A patch built mostly from loops, with charged side chains beside aromatic rings and methionines, poses a chemical problem: a binder must cover the greasy surfaces without stranding polar groups that water would otherwise satisfy. Here the patch belongs to an SRPBCC family protein from Paradevosia shaoguanensis, and the binder is a nanobody.

Target: MSEKPDFVVETYIRTTPKALWDALVNPDKTELYYYGGRVTSDFKVGSRYWFPDDKGGVMLDGEIVEIVPEKRLVTTFLAAWAPDKPATRVAYDIAPMGDVCKLTITHYEYEKAAPGVVGGWQLILAGLKTYLETGKPLNVPMPA

Starting nanobody: EVQLVESGGGLVQAGGSLRLSCVASGIGADLYFMAWYRQPPGNERDWVATIYKDYPFYADSVKGRFTVSRDNAKNTLYLQMNSLEPEDTATYYCWDYYEKIWGQGTLVTVSS

The predicted pose of the binder on its target:
């Protein structure tokens, strides 16, 4: 039972469930919208689910909790930039709606997770949608 | 071995601005995965902001007011602090996630 609020965001993407799923599990695709990170997992319940950093370390770690291809992915979430925080859970739910998919991200008990995750999800989702709809990555300039 | 030296702290009135610097030196020094933390008087260190590659992340308490950036040519990490509040009073430290080292800190005091 969660004692902290969840973060829930829905976005609508002109894409297919297959293409959206590929963008979530394919490192060549996550590299384009997920902080340059290449998702790494065997994608089986219980396998490690993680994003290496560029220097042989780990940027984000976790474990596959539930996986239904093209429909649902649930992972744990442990951010390297907040090593003292406990693992939390993230669910990705894909609902097809004709030539559009609704993607829902639920980050359970997000306040226990790494600081700043709400802004992180906003950027990730904008990048994912931009890539899937245009074929081009979203390149947000670093603030000066 | 890498060393981090913070500077730019001082006394500022509420509503004011301050820019902190963290200069990295030593063989292998870079600023690829860095953070700012702060320690209010009598309290634990709190995370303020992180920069990973070109991606900034902020604690909710400073979002919209603080900006992290870096200048790779000068091996310097910056924290621009705007709209300062008395609750921002703390010793500010930079942290290198790869080298796992802290700087010695720079004190920021925000008066009402």
């Amino acid at each position: 039972m969660s004692e902290k609020p969840d973060f829930v965001v829905e976005t609508y993407i002109r894409t297919t469930p297959k293409a959206l799923w590929d963008a979530l599990v394919n490192p060549d695709k996550t590299e384009l919208y997920y902080y340059g990170g290449r998702v790494t997992s065997d994608f089986k319940v219980g396998s490690r689910y993680w994003f290496p950093d560029d220097k042989g370390g780990v940027m984000l770690d976790g474990e596959i909790v539930e996986i239904v291809p093209e429909k649902r992915l649930v992972t744990t979430f442990l951010a390297a930039w907040a090593p003292d925080k406990p693992a939390t859970r993230v669910a990705y739910d894909i609902a097809p709606m004709g030539d559009v998919c609704k993607l829902t991200i639920t980050h359970y008990e997000y306040e226990k997770a790494a600081p700043g995750v709400v802004g992180g999800w906003q950027l990730i989702l904008a990048g994912l949608k931009t890539y899937l709809e245009t074929g081009k990555p979203l390149n947000v300039p670093m603030p000066a | 071995e890498v060393q981090l030296v913070e500077s730019g702290g001082g006394l500022v009135q509420a509503g004011g601005s301050l820019r902190l610097s963290c200069v990295a030196s030593g063989i292998g020094a870079d600023l690829y995965f860095m953070a700012w933390y702060r320690q209010p008087p009598g309290n634990e260190r709190d995370w303020v902001a992180t920069i990973y590659k070109d991606y900034p992340f902020y604690a909710d308490s400073v979002k919209g007011r603080f900006t992290v950036s870096r200048d790779n040519a000068k091996n310097t990490l910056y924290l621009q602090m705007n709209s300062l509040e008395p609750e921002d009073t703390a010793t500010y430290y930079c942290w290198d996630y790869y080298e796992k080292i802290w700087g010695q800190g720079t004190l920021v005091t925000v008066s009402s």

All structures and outcomes here are model predictions, untested by experiment. Residues are numbered sequentially along each chain, not by an antibody scheme. Mutations are always in the binder, and each variant is compared with the template, the best design so far.

Problem: Does Y52->R give the target a stronger partner than the starting template?

Solution: No, a far weaker one is predicted. In CDR2, Y52 lies against target Y35, D53 and M59, whereas the arginine variant finds no reliable binding position. Arginine could in principle pair with the aspartate, but it probably replaces the ring poorly against tyrosine and methionine. The template stays.

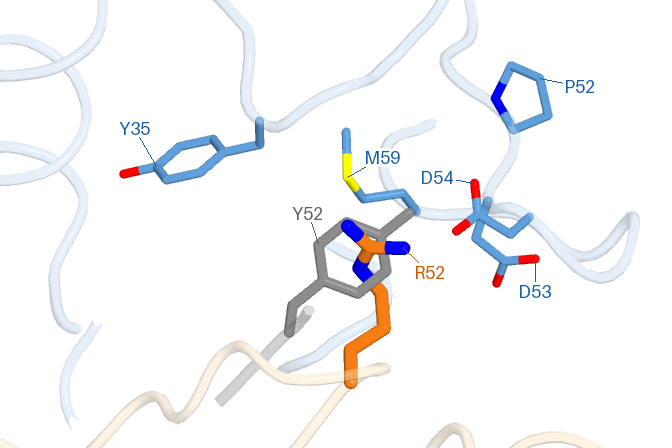
Y52->R near target Y35, D53 and M59, with the old side chain gray, the new one orange and target residues blue. Throughout, dashed lines are the polar contacts of just the one model drawn; the text goes by what most predictions agree on, which may be fewer bonds.

Problem: Does D54->Y help or hurt?

Solution: Neither, as modelled. Both side chains at this CDR2 position touch target M142. Binder Y52 gains a hydrogen bond to the backbone of target D54, while binder I51 and T67 lose touch with target M142 and P143. These changes may cancel, and the template stays.

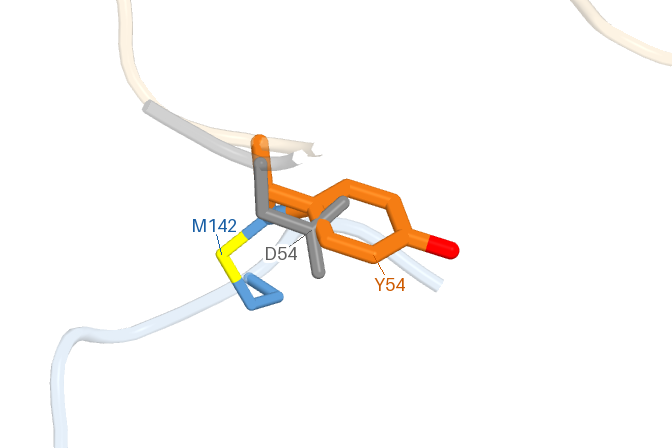
D54->Y beside target M142.

Problem: Should Y97->V be a priority when choosing binders to make?

Solution: Yes, predicted binding rises. In CDR3, Y97 rests on target W81, and valine reaches both W81 and A80. The binder shifts, bringing its F33 against target M59 and A80 and letting its Y37 hydrogen-bond to the W81 backbone, though I51 and T67 lose their contacts. The compact side chain probably allows a closer fit on this loop. This variant becomes the template.

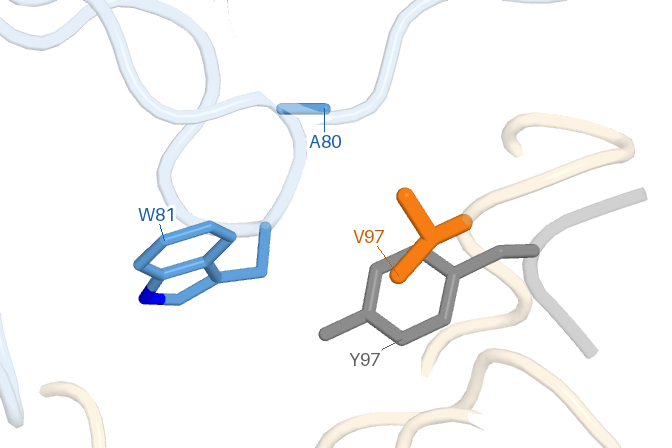
Y97->V beside target A80 and W81.

Problem: Does F33->Y/F57->L make a stronger partner?

Solution: Yes, a stronger one is predicted. In CDR1, Y33 keeps the ring's contacts with target M59, A80 and W81 and adds a hydrogen bond to the M59 backbone. In CDR2, F57 rests on target Y35, whereas leucine only grazes it and its surroundings. Binder Y98 also gains a hydrogen bond to target D53, and binder D30 loses its salt bridge to target K55. This variant alone cannot divide the credit, and both mutations enter the template.

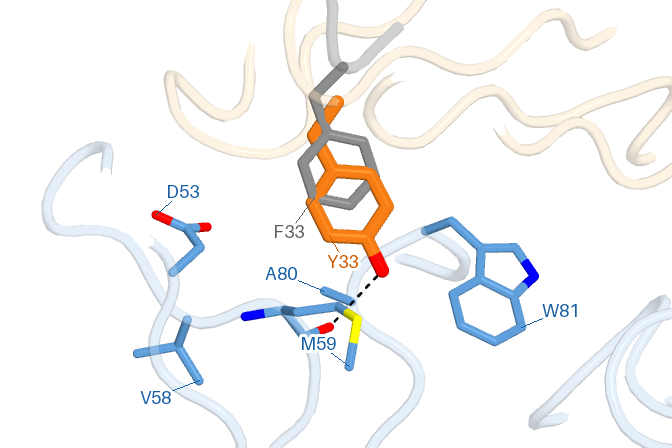
F33->Y among target D53, M59, A80 and W81.

Problem: Is Y33->F helpful or harmful?

Solution: Very harmful, by prediction. Phenylalanine still contacts target M59, A80 and W81 but cannot hydrogen-bond to the M59 backbone, and binder W102 leaves target P83. Salt bridges from binder D30 and K53 to target K55 and D54 do not compensate. Since only a hydroxyl is removed, its bond likely matters a great deal. The template keeps Y33.

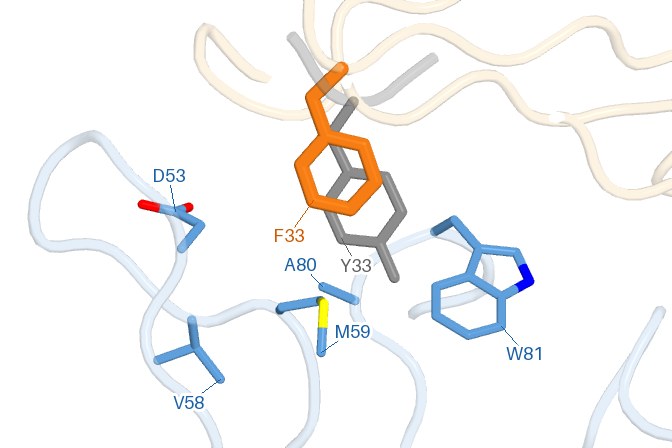
Y33->F among target D53, M59, A80 and W81.

Problem: Does Y98->F deserve priority?

Solution: No, expected binding falls sharply. This CDR3 tyrosine lies against target D53 and G57 and hydrogen-bonds to D53. With phenylalanine, no dependable complex emerges, suggesting that the aspartate needs a polar partner and not just a ring. Y98 stays.

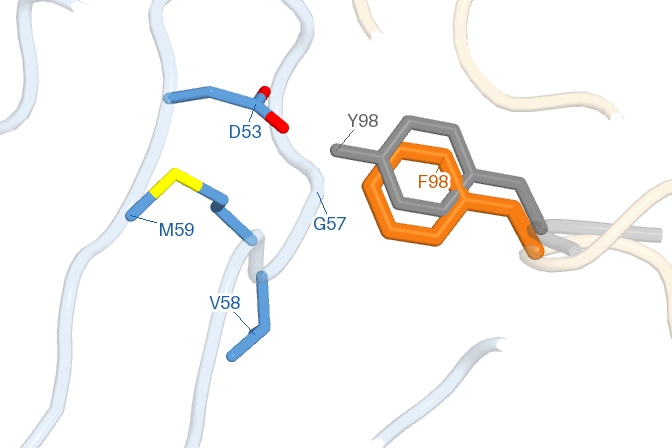
Y98->F overlaid on the template's pose, near target D53 and G57.

Problem: Does the target gain a stronger partner from L57->F?

Solution: No, the modelled partner is far weaker. Leucine only brushes target Y35, W81, G116, G119 and G120, and restoring phenylalanine leaves the binder's placement uncertain. Earlier designs with F33 accommodate this ring, so it may be too bulky specifically for the fit adopted with Y33. The template is unchanged.

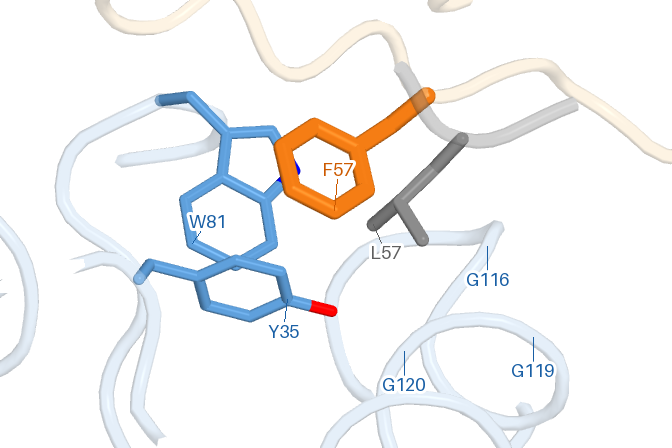
L57->F near target Y35, W81, G116, G119 and G120.

Problem: Does Y33->F/T50->V help or hurt?

Solution: It hurts predicted binding. Position 33 again loses its bond to the target M59 backbone, and binder Y98 loses hold of target D53. At CDR2 position 50, valine touches target W81 just as threonine does. The drop is smaller than with Y33->F alone, so valine may soften it, perhaps helped by new contacts between binder Y32 and target D54. Neither mutation is kept.

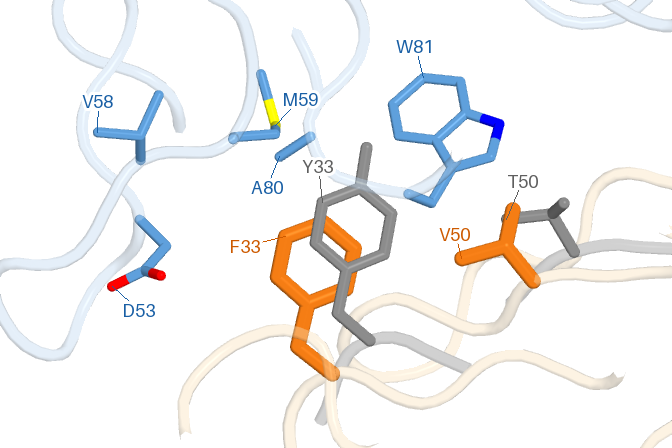
Y33->F/T50->V near target D53, M59, A80 and W81.

Problem: Is L57->S worth prioritizing?

Solution: Yes, computed binding improves. Leucine's glancing contacts around target Y35 and W81 give way to a serine with no persistent target contact, and binder Y33 no longer touches target A80. No new contact explains the gain, but a small polar residue may relieve crowding or sit more comfortably in water. S57 joins the template.

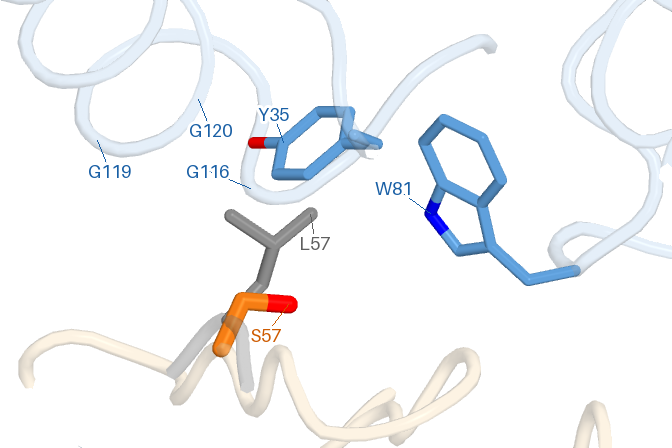
L57->S near target Y35, W81, G116, G119 and G120.

Problem: Does T50->D/Y52->R yield a stronger partner?

Solution: No, a much weaker one is expected, with no settled binding position. Charges replace both the threonine against target W81 and the ring against target Y35, D53 and M59. Burying them is probably costly, but Y52->R is already damaging alone, so the aspartate's share is unknown. The template stays.

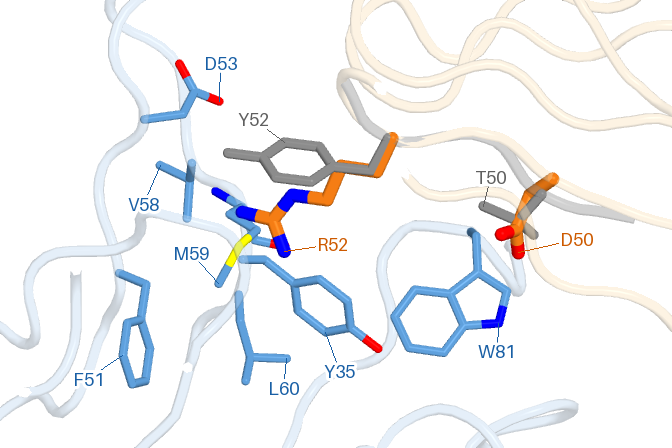
T50->D/Y52->R overlaid on the template's pose, near target Y35, D53, M59 and W81.

Problem: Does Y52->W/K53->F help or hurt?

Solution: It hurts badly in the prediction, which cannot place the binder reliably. Tryptophan may be too large for the tyrosine's seat on target Y35, D53 and M59. Phenylalanine, meanwhile, removes a CDR2 positive charge that lightly touches target Y35, G36 and the acidic D54. Either could be responsible, and neither is kept.

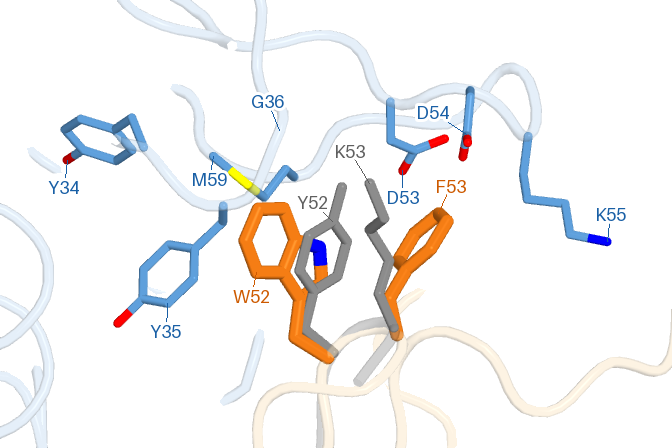
Y52->W/K53->F overlaid on the template's pose, near target Y35, G36, D53, D54 and M59.

Problem: Should Y33->H move up the list of binders to make?

Solution: No, predicted binding drops steeply, and no convincing complex forms. Histidine can make hydrogen bonds, but it is shorter and more polar than tyrosine. It probably cannot both reach the target M59 backbone and cover M59 and W81. Y33 stays.

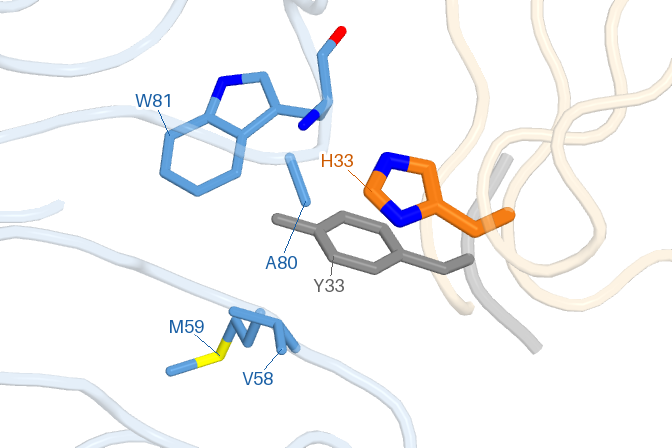
Y33->H near target M59, A80 and W81.

Problem: Does P56->G offer the target a stronger partner?

Solution: No, an equivalent one is predicted. Proline and glycine at this CDR2 position both only skim target M142, and binder Y32 loses a contact with target D53. Proline's rigidity seems to matter little here. The template is unchanged.

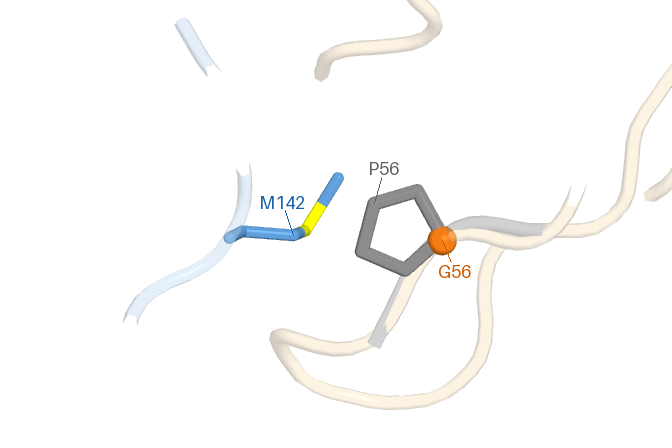
P56->G beside target M142.

Problem: Is D54->V/V97->S a help or a hindrance?

Solution: A severe hindrance, as modelled, leaving no trustworthy binding position. Binder D54 hardly contacts target M142, whereas V97 sits against target A80 and W81. Since position 54 tolerates tyrosine in the starting design, the loss of valine's nonpolar surface at 97 is the likelier cause, though it is not isolated. The template stays.

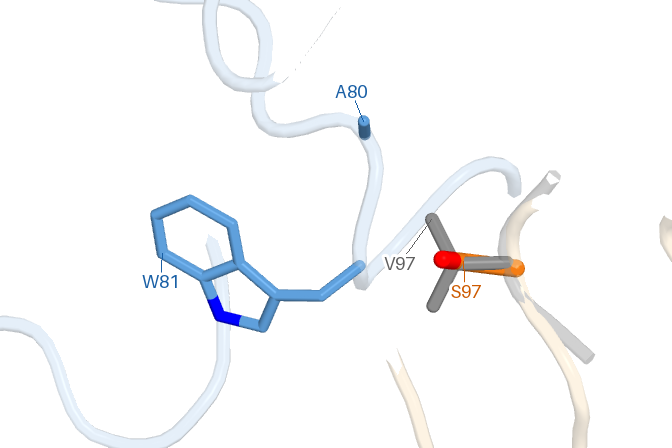
V97->S beside target A80 and W81.

Problem: Does Y55->N merit priority?

Solution: No, expected binding falls greatly. In CDR2, Y55 lies against target Y35 and the helix residue L123, and with asparagine the binder's position becomes uncertain. A short polar amide probably cannot cover these hydrophobic surfaces. Y55 stays.

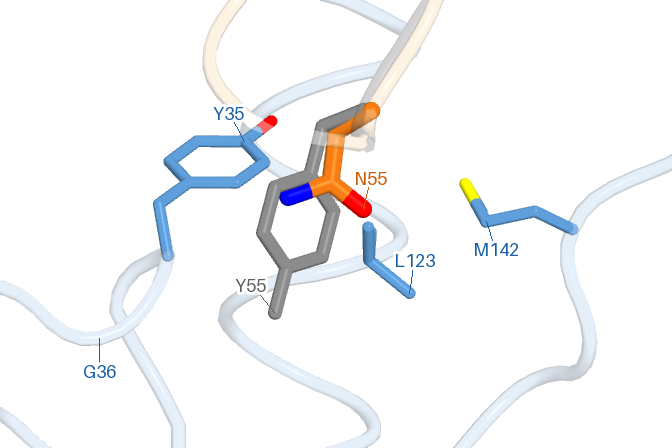
Y55->N overlaid on the template's pose, near target Y35 and L123.

The best design overall carries F33->Y/F57->S/Y97->V. It is predicted to bind far better than the starting nanobody, with a confidently modelled interface.

Final nanobody: EVQLVESGGGLVQAGGSLRLSCVASGIGADLYYMAWYRQPPGNERDWVATIYKDYPSYADSVKGRFTVSRDNAKNTLYLQMNSLEPEDTATYYCWDVYEKIWGQGTLVTVSS

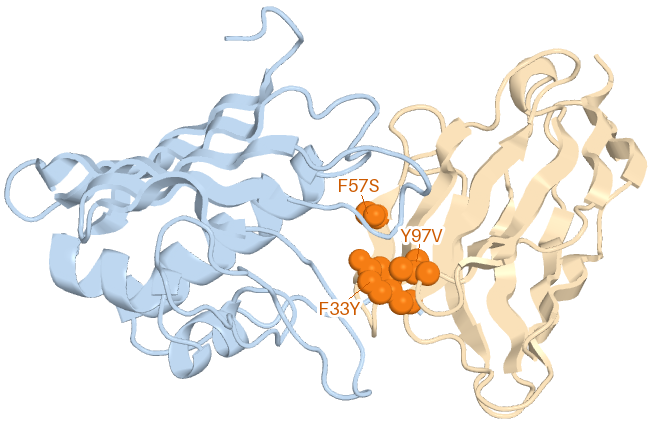
The whole final complex, with the target pale blue, the binder pale orange and side chains that differ from the start as orange spheres.

For this target, the predictions favor tyrosines that combine packing with a hydrogen bond: binder Y33 to the target M59 backbone, and binder Y98 to target D53. They also favor binder Y52 against target Y35, D53 and M59, and binder Y55 against target Y35 and L123. Target W81 is best met by a compact nonpolar residue such as valine at binder position 97, alongside binder Y37, W47, T50 and W95.

Binder position 57 fares best small and polar, while 54 and 56 tolerate the single mutations tried. The predictions argue against removing the hydroxyl at 33 or 98, placing histidine at 33, trading the ring at 52 for arginine or at 55 for asparagine, and putting a bulky ring at 57 alongside Y33.